# Reading a minibinder's interface with methionine aminopeptidase

A tryptophan sits in a loop of methionine aminopeptidase, at a site it shares with histidines, prolines and several acidic residues. This enzyme, which removes the first methionine from new proteins, is our target.

The target sequence: MQSSQPSKLKITAMRRGGRILAQIRDELARRTVVGTTFEEIESWAQKLLREHHVSASFSTVPGYSWATCIMLNDALCHGIPQNGVVSNGDLVTIDVGLLSDGYHLDTTVSFAVGDATAKVREFLAIGKKSLQAAIAKVKPGVSVYTISKAMEKVLDAHGFGVVYQLTGHGIGVQLHMDPSIPVAADKADKRILLSAGQTVAIEVMYTAGNPELMVDSDEWTYRTKDGSLAGMFEETVLVTDTGHEVLTKSL

The starting binder, 64 residues long: MTLEEAFKNPKLAEEFEKYFDEKYGKGFFNGMTLEEVVKSKRLLLYLPFIKYALRQFLKERAKR

Predicted starting complex, target first:
Amino acid sequence: MQSSQPSKLKITAMRRGGRILAQIRDELARRTVVGTTFEEIESWAQKLLREHHVSASFSTVPGYSWATCIMLNDALCHGIPQNGVVSNGDLVTIDVGLLSDGYHLDTTVSFAVGDATAKVREFLAIGKKSLQAAIAKVKPGVSVYTISKAMEKVLDAHGFGVVYQLTGHGIGVQLHMDPSIPVAADKADKRILLSAGQTVAIEVMYTAGNPELMVDSDEWTYRTKDGSLAGMFEETVLVTDTGHEVLTKSL
Amino acid sequence: MTLEEAFKNPKLAEEFEKYFDEKYGKGFFNGMTLEEVVKSKRLLLYLPFIKYALRQFLKERAKR
């Protein structure tokens, strides 16, 4: 059993780290315009992390040496932040994490750059709604199934593909911890309940078409097999004694 | 060499799992062995890292 002293230290650290990470994520998105290179975004992230005296969570993953994952259009996640340039009309996804005081925080935003179509803007708006619906369910005693179903229901109502191959996760002393929190609801997860003090990365992962993914030749980047748009939104969420607190919420 | 090819060779797979455990710890997969992860729904989560580790293992093995 974890004592109240370690839980308080964790929560304090993750609240601080979450505020910092939200600021970094928002600043990266704000700076990203037509013509921005992936290397520029990664460089901005590294500088911002240094300025806040925190380190990159993702570079603790063996074989991965960057602070961000950057994806365009049909790329969903794990995009290496190299050799890309943001073009007019792009759907850009930036995933960024930090490690502060021994605790990981993780967040992802998808956004449109330049003259993006109404279809792209609707796609993004629905992903945000899907994540918000899931977060709204978080409280002590909620099942993972309930969280997943909230996300899935919003996506299904708009005919979007529900990614089933990857999941949200517990987060804290490790970047990826139990429980897995899928977007595609699984009735077996009704048995998995969240408790006060737990911290989880809730992530909606969805597509404009078929949700089947493929991996790029770089062996990291996952993208839609059919070439349709992919989107991802993610927040780190604390289960409080009575509800939830979004640690990576925009200030 | 692909991850699939490596795991078709039982001796190589055993050597790789030992290397992996020594380098990254037996607890890396939250209670699952490397072989169990490769056969599980969690594979995609860890796949890029496992492929990276395989390449490093093969490089180190070739030096001997």

Every structure and outcome here is a computed prediction, with no affinity measurement behind it. Each variant is made from the best design so far, the working design, and compared with it. The binder residues we discuss are numbered 55 or lower, and the target's 61 or higher.

## The binder's fourth helix

Is F49->Y + R55->K bad news for binding? No, the prediction is good news, and both changes carry forward. The starting binder has no reliable placement on the target. Now its Y49 rests against the target's V61, P62, H176 and W220, while K55 forms a salt bridge with E219. Because the changes arrive together, neither gets sole credit.

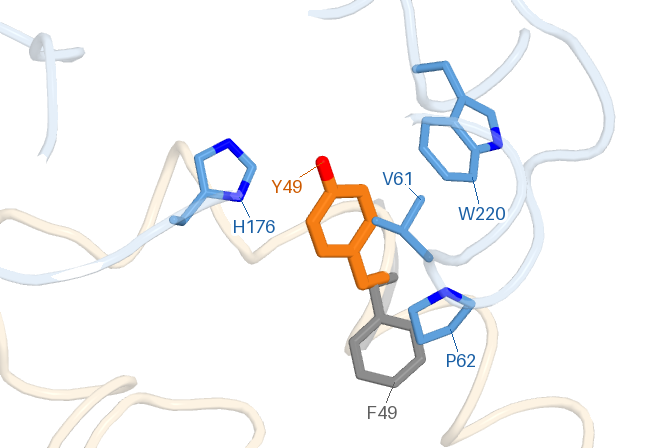
F49->Y beside target V61, P62, H176 and W220, with the old side chain gray, the new one orange and target residues blue. The close-ups each come from a single predicted structure, whose polar contacts are dashed; some don't hold up in repeat predictions, and the text doesn't count them.

Is the interaction likely to be reinforced by Y52->M? No, it is predicted to be undermined, so Y52 stays. The tyrosine lies against the target's P62 and G63, and with methionine the binder's position becomes uncertain. A flexible, greasy chain may suit this loop less well, though there are no new contacts to confirm that.

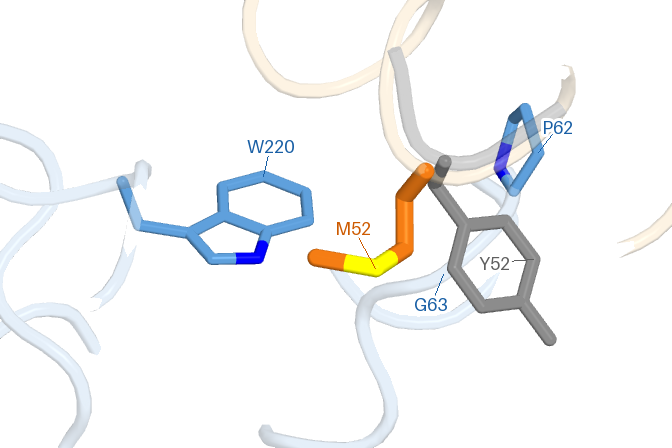
Y52->M with target P62, G63 and W220.

Is the effect of Y46->T + Y49->F on affinity positive, negative or null? Strongly negative, as computed. In the working design both tyrosines touch the target's H176, but this variant has no dependable pose. It gives up a ring at 46 and a hydroxyl at 49, and either loss could matter.

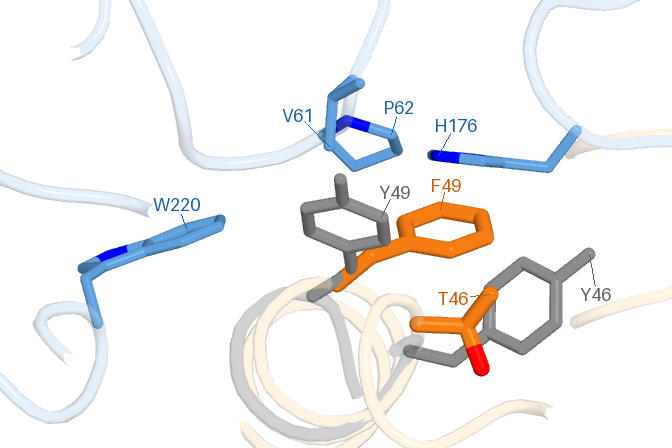
Y46->T + Y49->F near target V61, P62, H176 and W220.

Should we expect L44->F to boost binding? No, expect a decline. Phenylalanine keeps leucine's contacts with the target's Q165, L166 and Y222, including a backbone hydrogen bond to Y222, and also reaches L213. Next door, however, the binder's L45 loses touch with H176. The larger side chain may gain its extra reach by unsettling a neighbour.

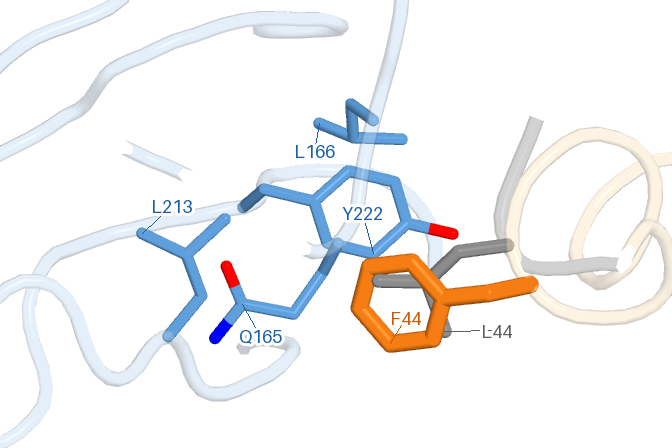
L44->F among target Q165, L166, L213 and Y222.

## The loop facing the target's D178

Should the N30->D variant bind worse than the working design? No, it is predicted to bind about the same, and N30 stays. Both residues touch the target's M177. Asparagine hydrogen-bonds to D178, whereas aspartate bonds to its backbone and brings two negative charges close. New contacts from the binder's F20, F28 and R42 may offset that repulsion.

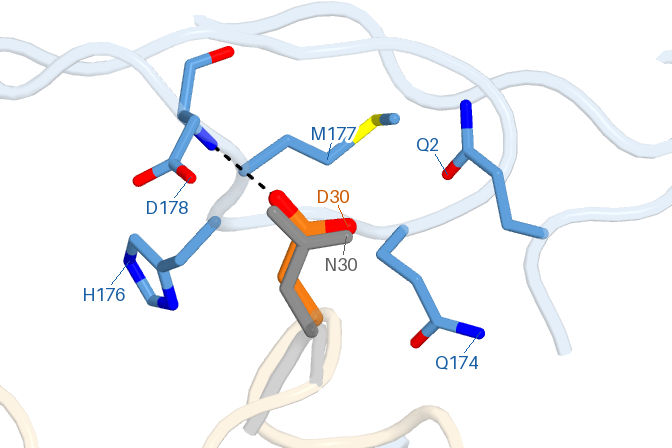
N30->D near target Q174, H176, M177 and D178.

Does F29->R spell trouble for binding? No, predicted binding improves, and R29 joins the working design. F29 has no steady partner and arginine only grazes the target's D178, but the pose shifts. The binder's G27 and N30 gain backbone hydrogen bonds to D178, and F28 moves from P62 to H176. N30's earlier hydrogen bond and R42's salt bridge to D178 disappear. A positive charge near this acid may favor the rearrangement.

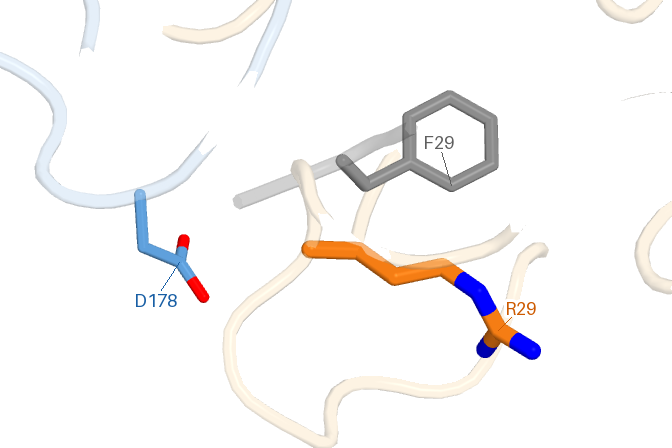
F29->R and target D178, with the old binder laid onto the new pose.

## Where the loops and the helix meet the target

Is G27->A + R42->S + Y49->F likely to strengthen the interaction? No, the prediction is far weaker binding, with no trustworthy pose. In the working design, G27 bonds to the backbone of the target's D178, R42 forms salt bridges with D186 and D189, and Y49 hydrogen-bonds to H78. Alanine restricts the backbone, serine lacks the charge and phenylalanine lacks the hydroxyl, so any of them could contribute.

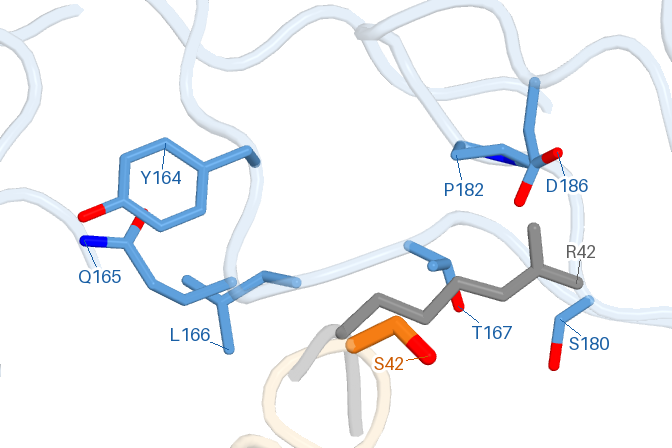
R42->S near target T167, S180, P182 and D186, with the variant laid onto the earlier design's pose.

What sign does the effect of P48->D on affinity take? Negative, and the predicted drop is large. Proline sits against the target's W220, and with aspartate the binder cannot be placed with confidence. Proline's nonpolar ring suits a tryptophan face, while a carboxylate there would probably shed water without finding a partner.

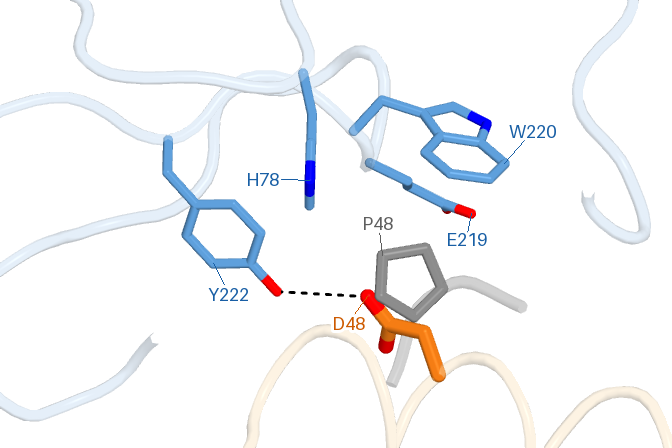
P48->D with target H78, E219, W220 and Y222.

Can we expect a boost from R42->V + Y52->S? No, expect a steep decline. The binder's R42 lies along the target's T167 and P182 and pairs with D186 and D189, whereas valine merely brushes Y164 through T167. Serine at 52 keeps P62 but loses G63, and L45 picks up L166. The missing salt bridges are a plausible cause, though this variant does not isolate them.

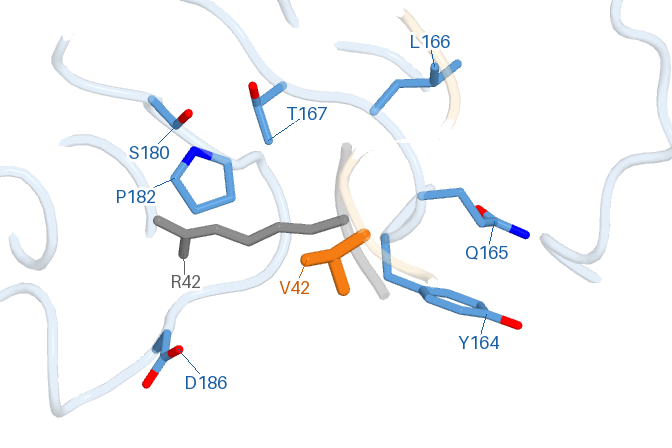
R42->V beside target Y164 through T167, S180, P182 and D186.

Would N30->H leave us with a worse binder than the working design? No, it is predicted to bind better, and we keep it. Asparagine reaches the target's D178 through a backbone hydrogen bond, while histidine both bonds to D178 and leans against it. Elsewhere, the binder's Y24 gains V61 and a hydrogen bond to the backbone of P62, and R42 bonds to S180. In exchange, G27 loses D178, F28 loses H176 and Y49 loses P62. The benefit may lie in this whole readjustment.

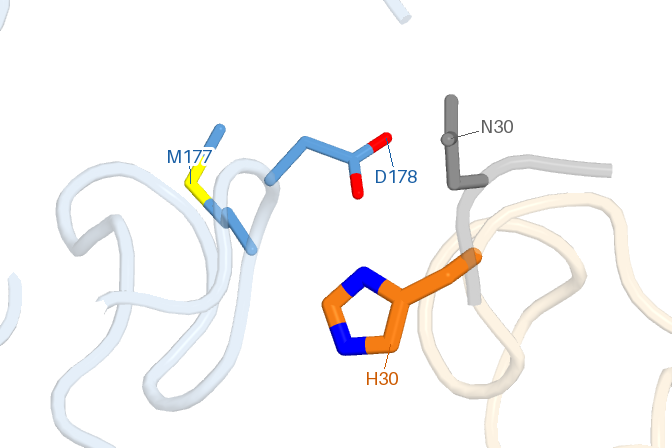
N30->H next to target M177 and D178.

Is K41->P + L44->G + Y49->M bad news? Yes, modelled binding is weaker. Position 41 hardly reaches the target either way. Glycine retains L44's backbone hydrogen bonds to the target's Q165 and Y222 but has no side chain to press against them. Methionine at 49 keeps V61 and trades W220 for P62, while the binder's Y24 loses its hold on V61 and P62. Thinner packing is a reasonable explanation.

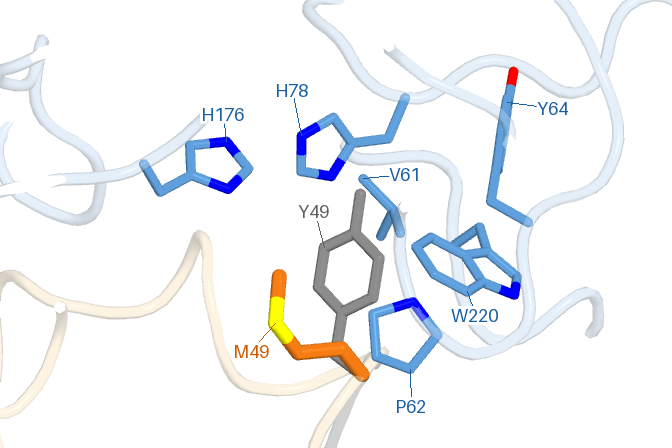
Y49->M among target V61, P62, H78, H176 and W220.

Might Y46->E reinforce the interaction? No, it is predicted to undermine it severely. Y46 rests on the target's H176, and the glutamate variant has no reliable placement. This lone change suggests that the histidine is better met by a ring than by an acid, which also fits the earlier variant carrying threonine here.

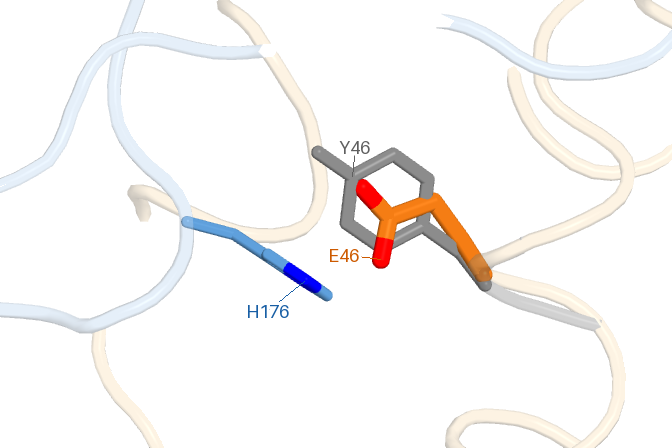
Y46->E beside target H176.

Is the effect of K41->G + L44->K + Y52->K positive, negative or null? Sharply negative for computed affinity, and the pose becomes uncertain. K41 has little contact to lose. The new lysines, though, replace side chains that lie against the target's Q165 and Y222, and its P62 and G63. Those uncharged surfaces probably offer little reward for burying a charge.

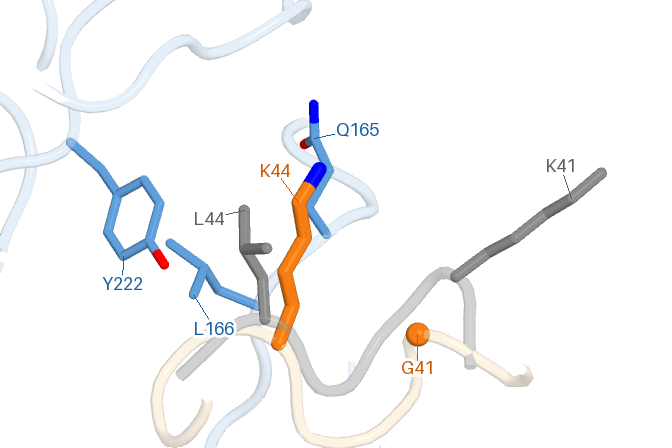
L44->K + K41->G near target Q165, L166 and Y222, with the variant laid onto the earlier design's pose.

Should R42->P + L45->I give binding a lift? No, expect a large fall. Proline only skims the target's Y164 through T167, forfeiting arginine's salt bridges and its hydrogen bond to S180. Isoleucine keeps leucine's contact with H78 but exchanges H176 for L166. Added packing by the binder's F28, H30 and K41 apparently cannot make up the difference.

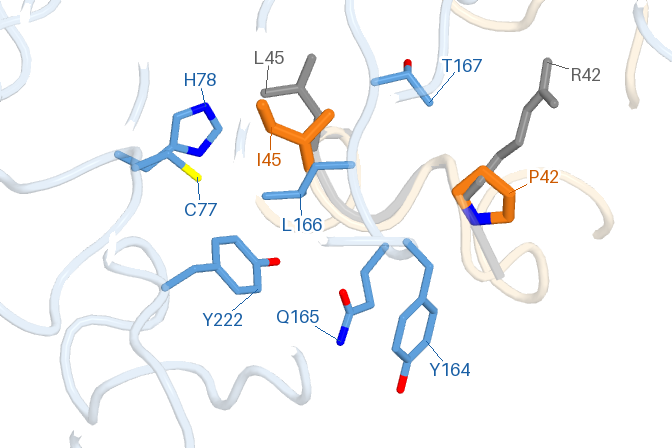
R42->P + L45->I with target H78, Y164 through T167 and Y222.

Should the R42->P + Y46->G variant bind worse than the working design? Yes, far worse by prediction, with no dependable pose. It removes both the charge that meets the target's D186 and D189 and the ring that meets H176. Glycine may also loosen the binder's helix.

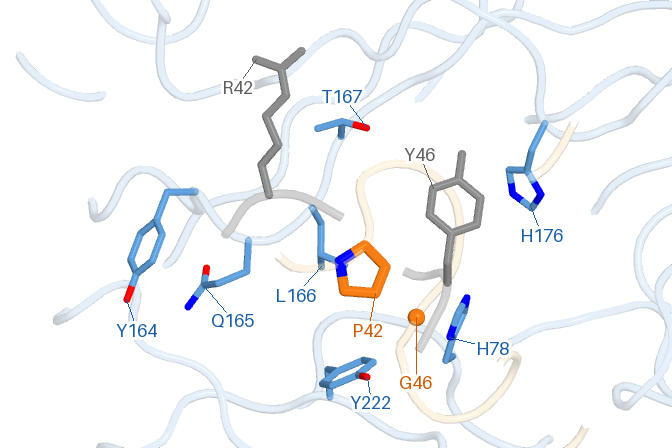
R42->P + Y46->G near target H78, T167, H176 and Y222, with the variant laid onto the earlier design's pose.

## Around the target's H78 and P62

Is H30->F + L45->R + L47->I bad news for binding? No, it is computed to be good news, and all three changes carry forward. Arginine preserves leucine's packing against the target's H78 and H176, then adds a hydrogen bond to the backbone of T167 and a salt bridge with E203. F30 gives up histidine's hydrogen bond but touches M177 and D178, and position 47 only grazes Y222 either way. Arginine's long stem and charged tip offer an attractive explanation, but its share is not tested separately.

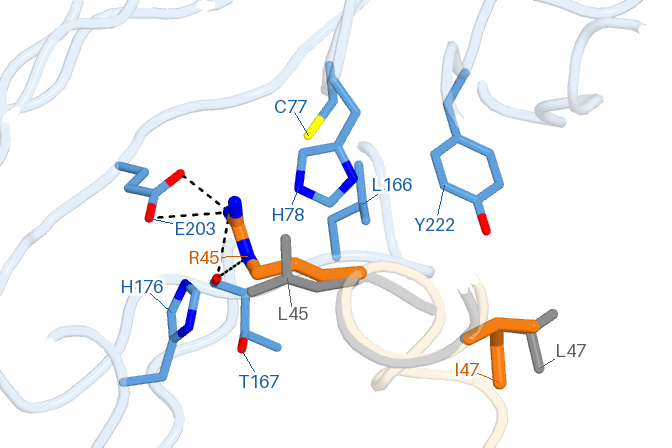
L45->R + L47->I among target H78, T167, H176, E203 and Y222.

Is the interaction likely to be reinforced by F30->N + Y52->S? Yes, the prediction says so, and this becomes the working design. N30 replaces phenylalanine's packing with a backbone hydrogen bond to the target's D178, and G27 regains its own. The binder's F28 moves from V61 to H176 and M177, while Y24 loses V61 and its bond to P62. Serine touches P62 without reaching G63. Since methionine at 52 does poorly in an earlier design, what this position tolerates may depend on the rest of the interface.

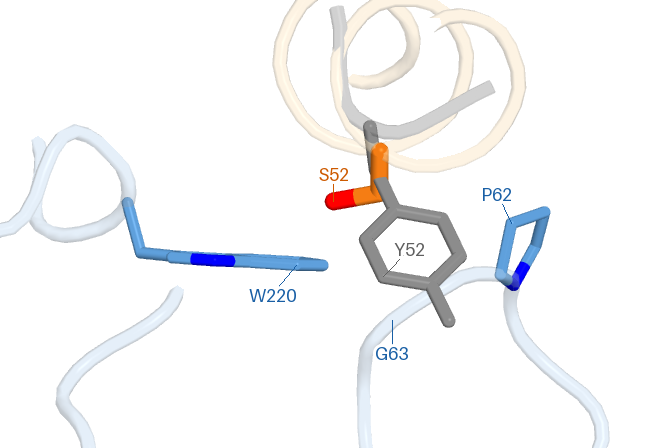
Y52->S with target P62, G63 and W220.

Does Y49->W move affinity up, down or nowhere? Down, as modelled, so Y49 stays. Tyrosine fits among the target's V61, P62, H78, H176 and W220 and hydrogen-bonds to H78. Tryptophan retains only V61 and P62, although the binder's R29 gains a backbone hydrogen bond to D178. The larger ring probably cannot occupy the same niche.

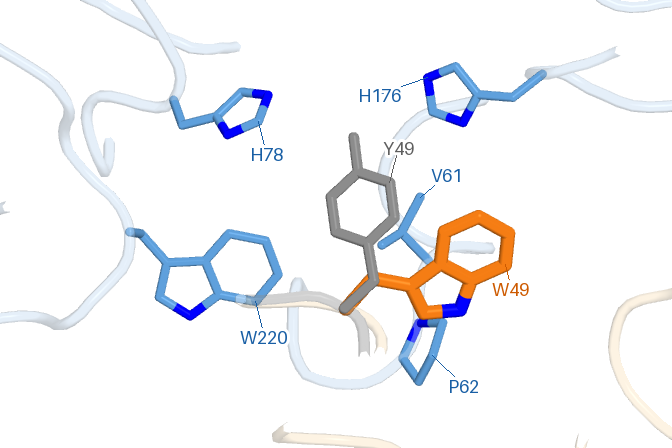
Y49->W among target V61, P62, H78, H176 and W220.

## The interface as a whole

The best design overall is the one produced by F30->N + Y52->S, and it is predicted to bind far better than the start, with a confidently modelled interface. Its net changes are F29->R + L45->R + L47->I + F49->Y + Y52->S + R55->K.

Its sequence: MTLEEAFKNPKLAEEFEKYFDEKYGKGFRNGMTLEEVVKSKRLLRYIPYIKSALKQFLKERAKR

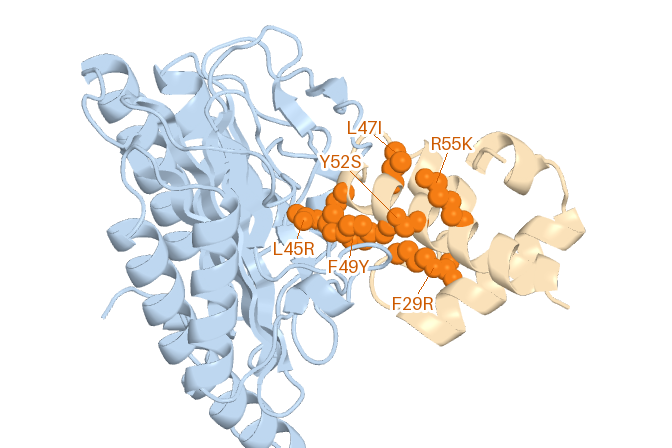
The whole final complex, with the target pale blue, the binder pale orange and the side chains that differ from the start as orange spheres.

What, then, does this target want? The predictions favor an interface carried by binder positions 42 to 49. Arginine at 42 reaches the target's D186 and D189, and arginine at 45 passes H78 and H176 to meet E203. Leucine at 44 covers Q165, L166 and Y222, while the backbone at 43 and 44 bonds to Q165. Tyrosine at 46 meets H176, proline at 48 meets W220, and tyrosine at 49 combines broad packing with a hydrogen bond to H78.

At the edges, the predictions favor arginine at 29 and a binder loop that can hydrogen-bond to the target's D178. Position 30 accepts several side chains, and 52 can be as small as serine in the right company.

They disfavor acids at 46 and 48, larger rings at 44 and 49, and methionine at 52. Every variant lacking R42 is also predicted to bind far worse, always alongside other changes, so the safer choice is to keep that positive charge facing the target's acids.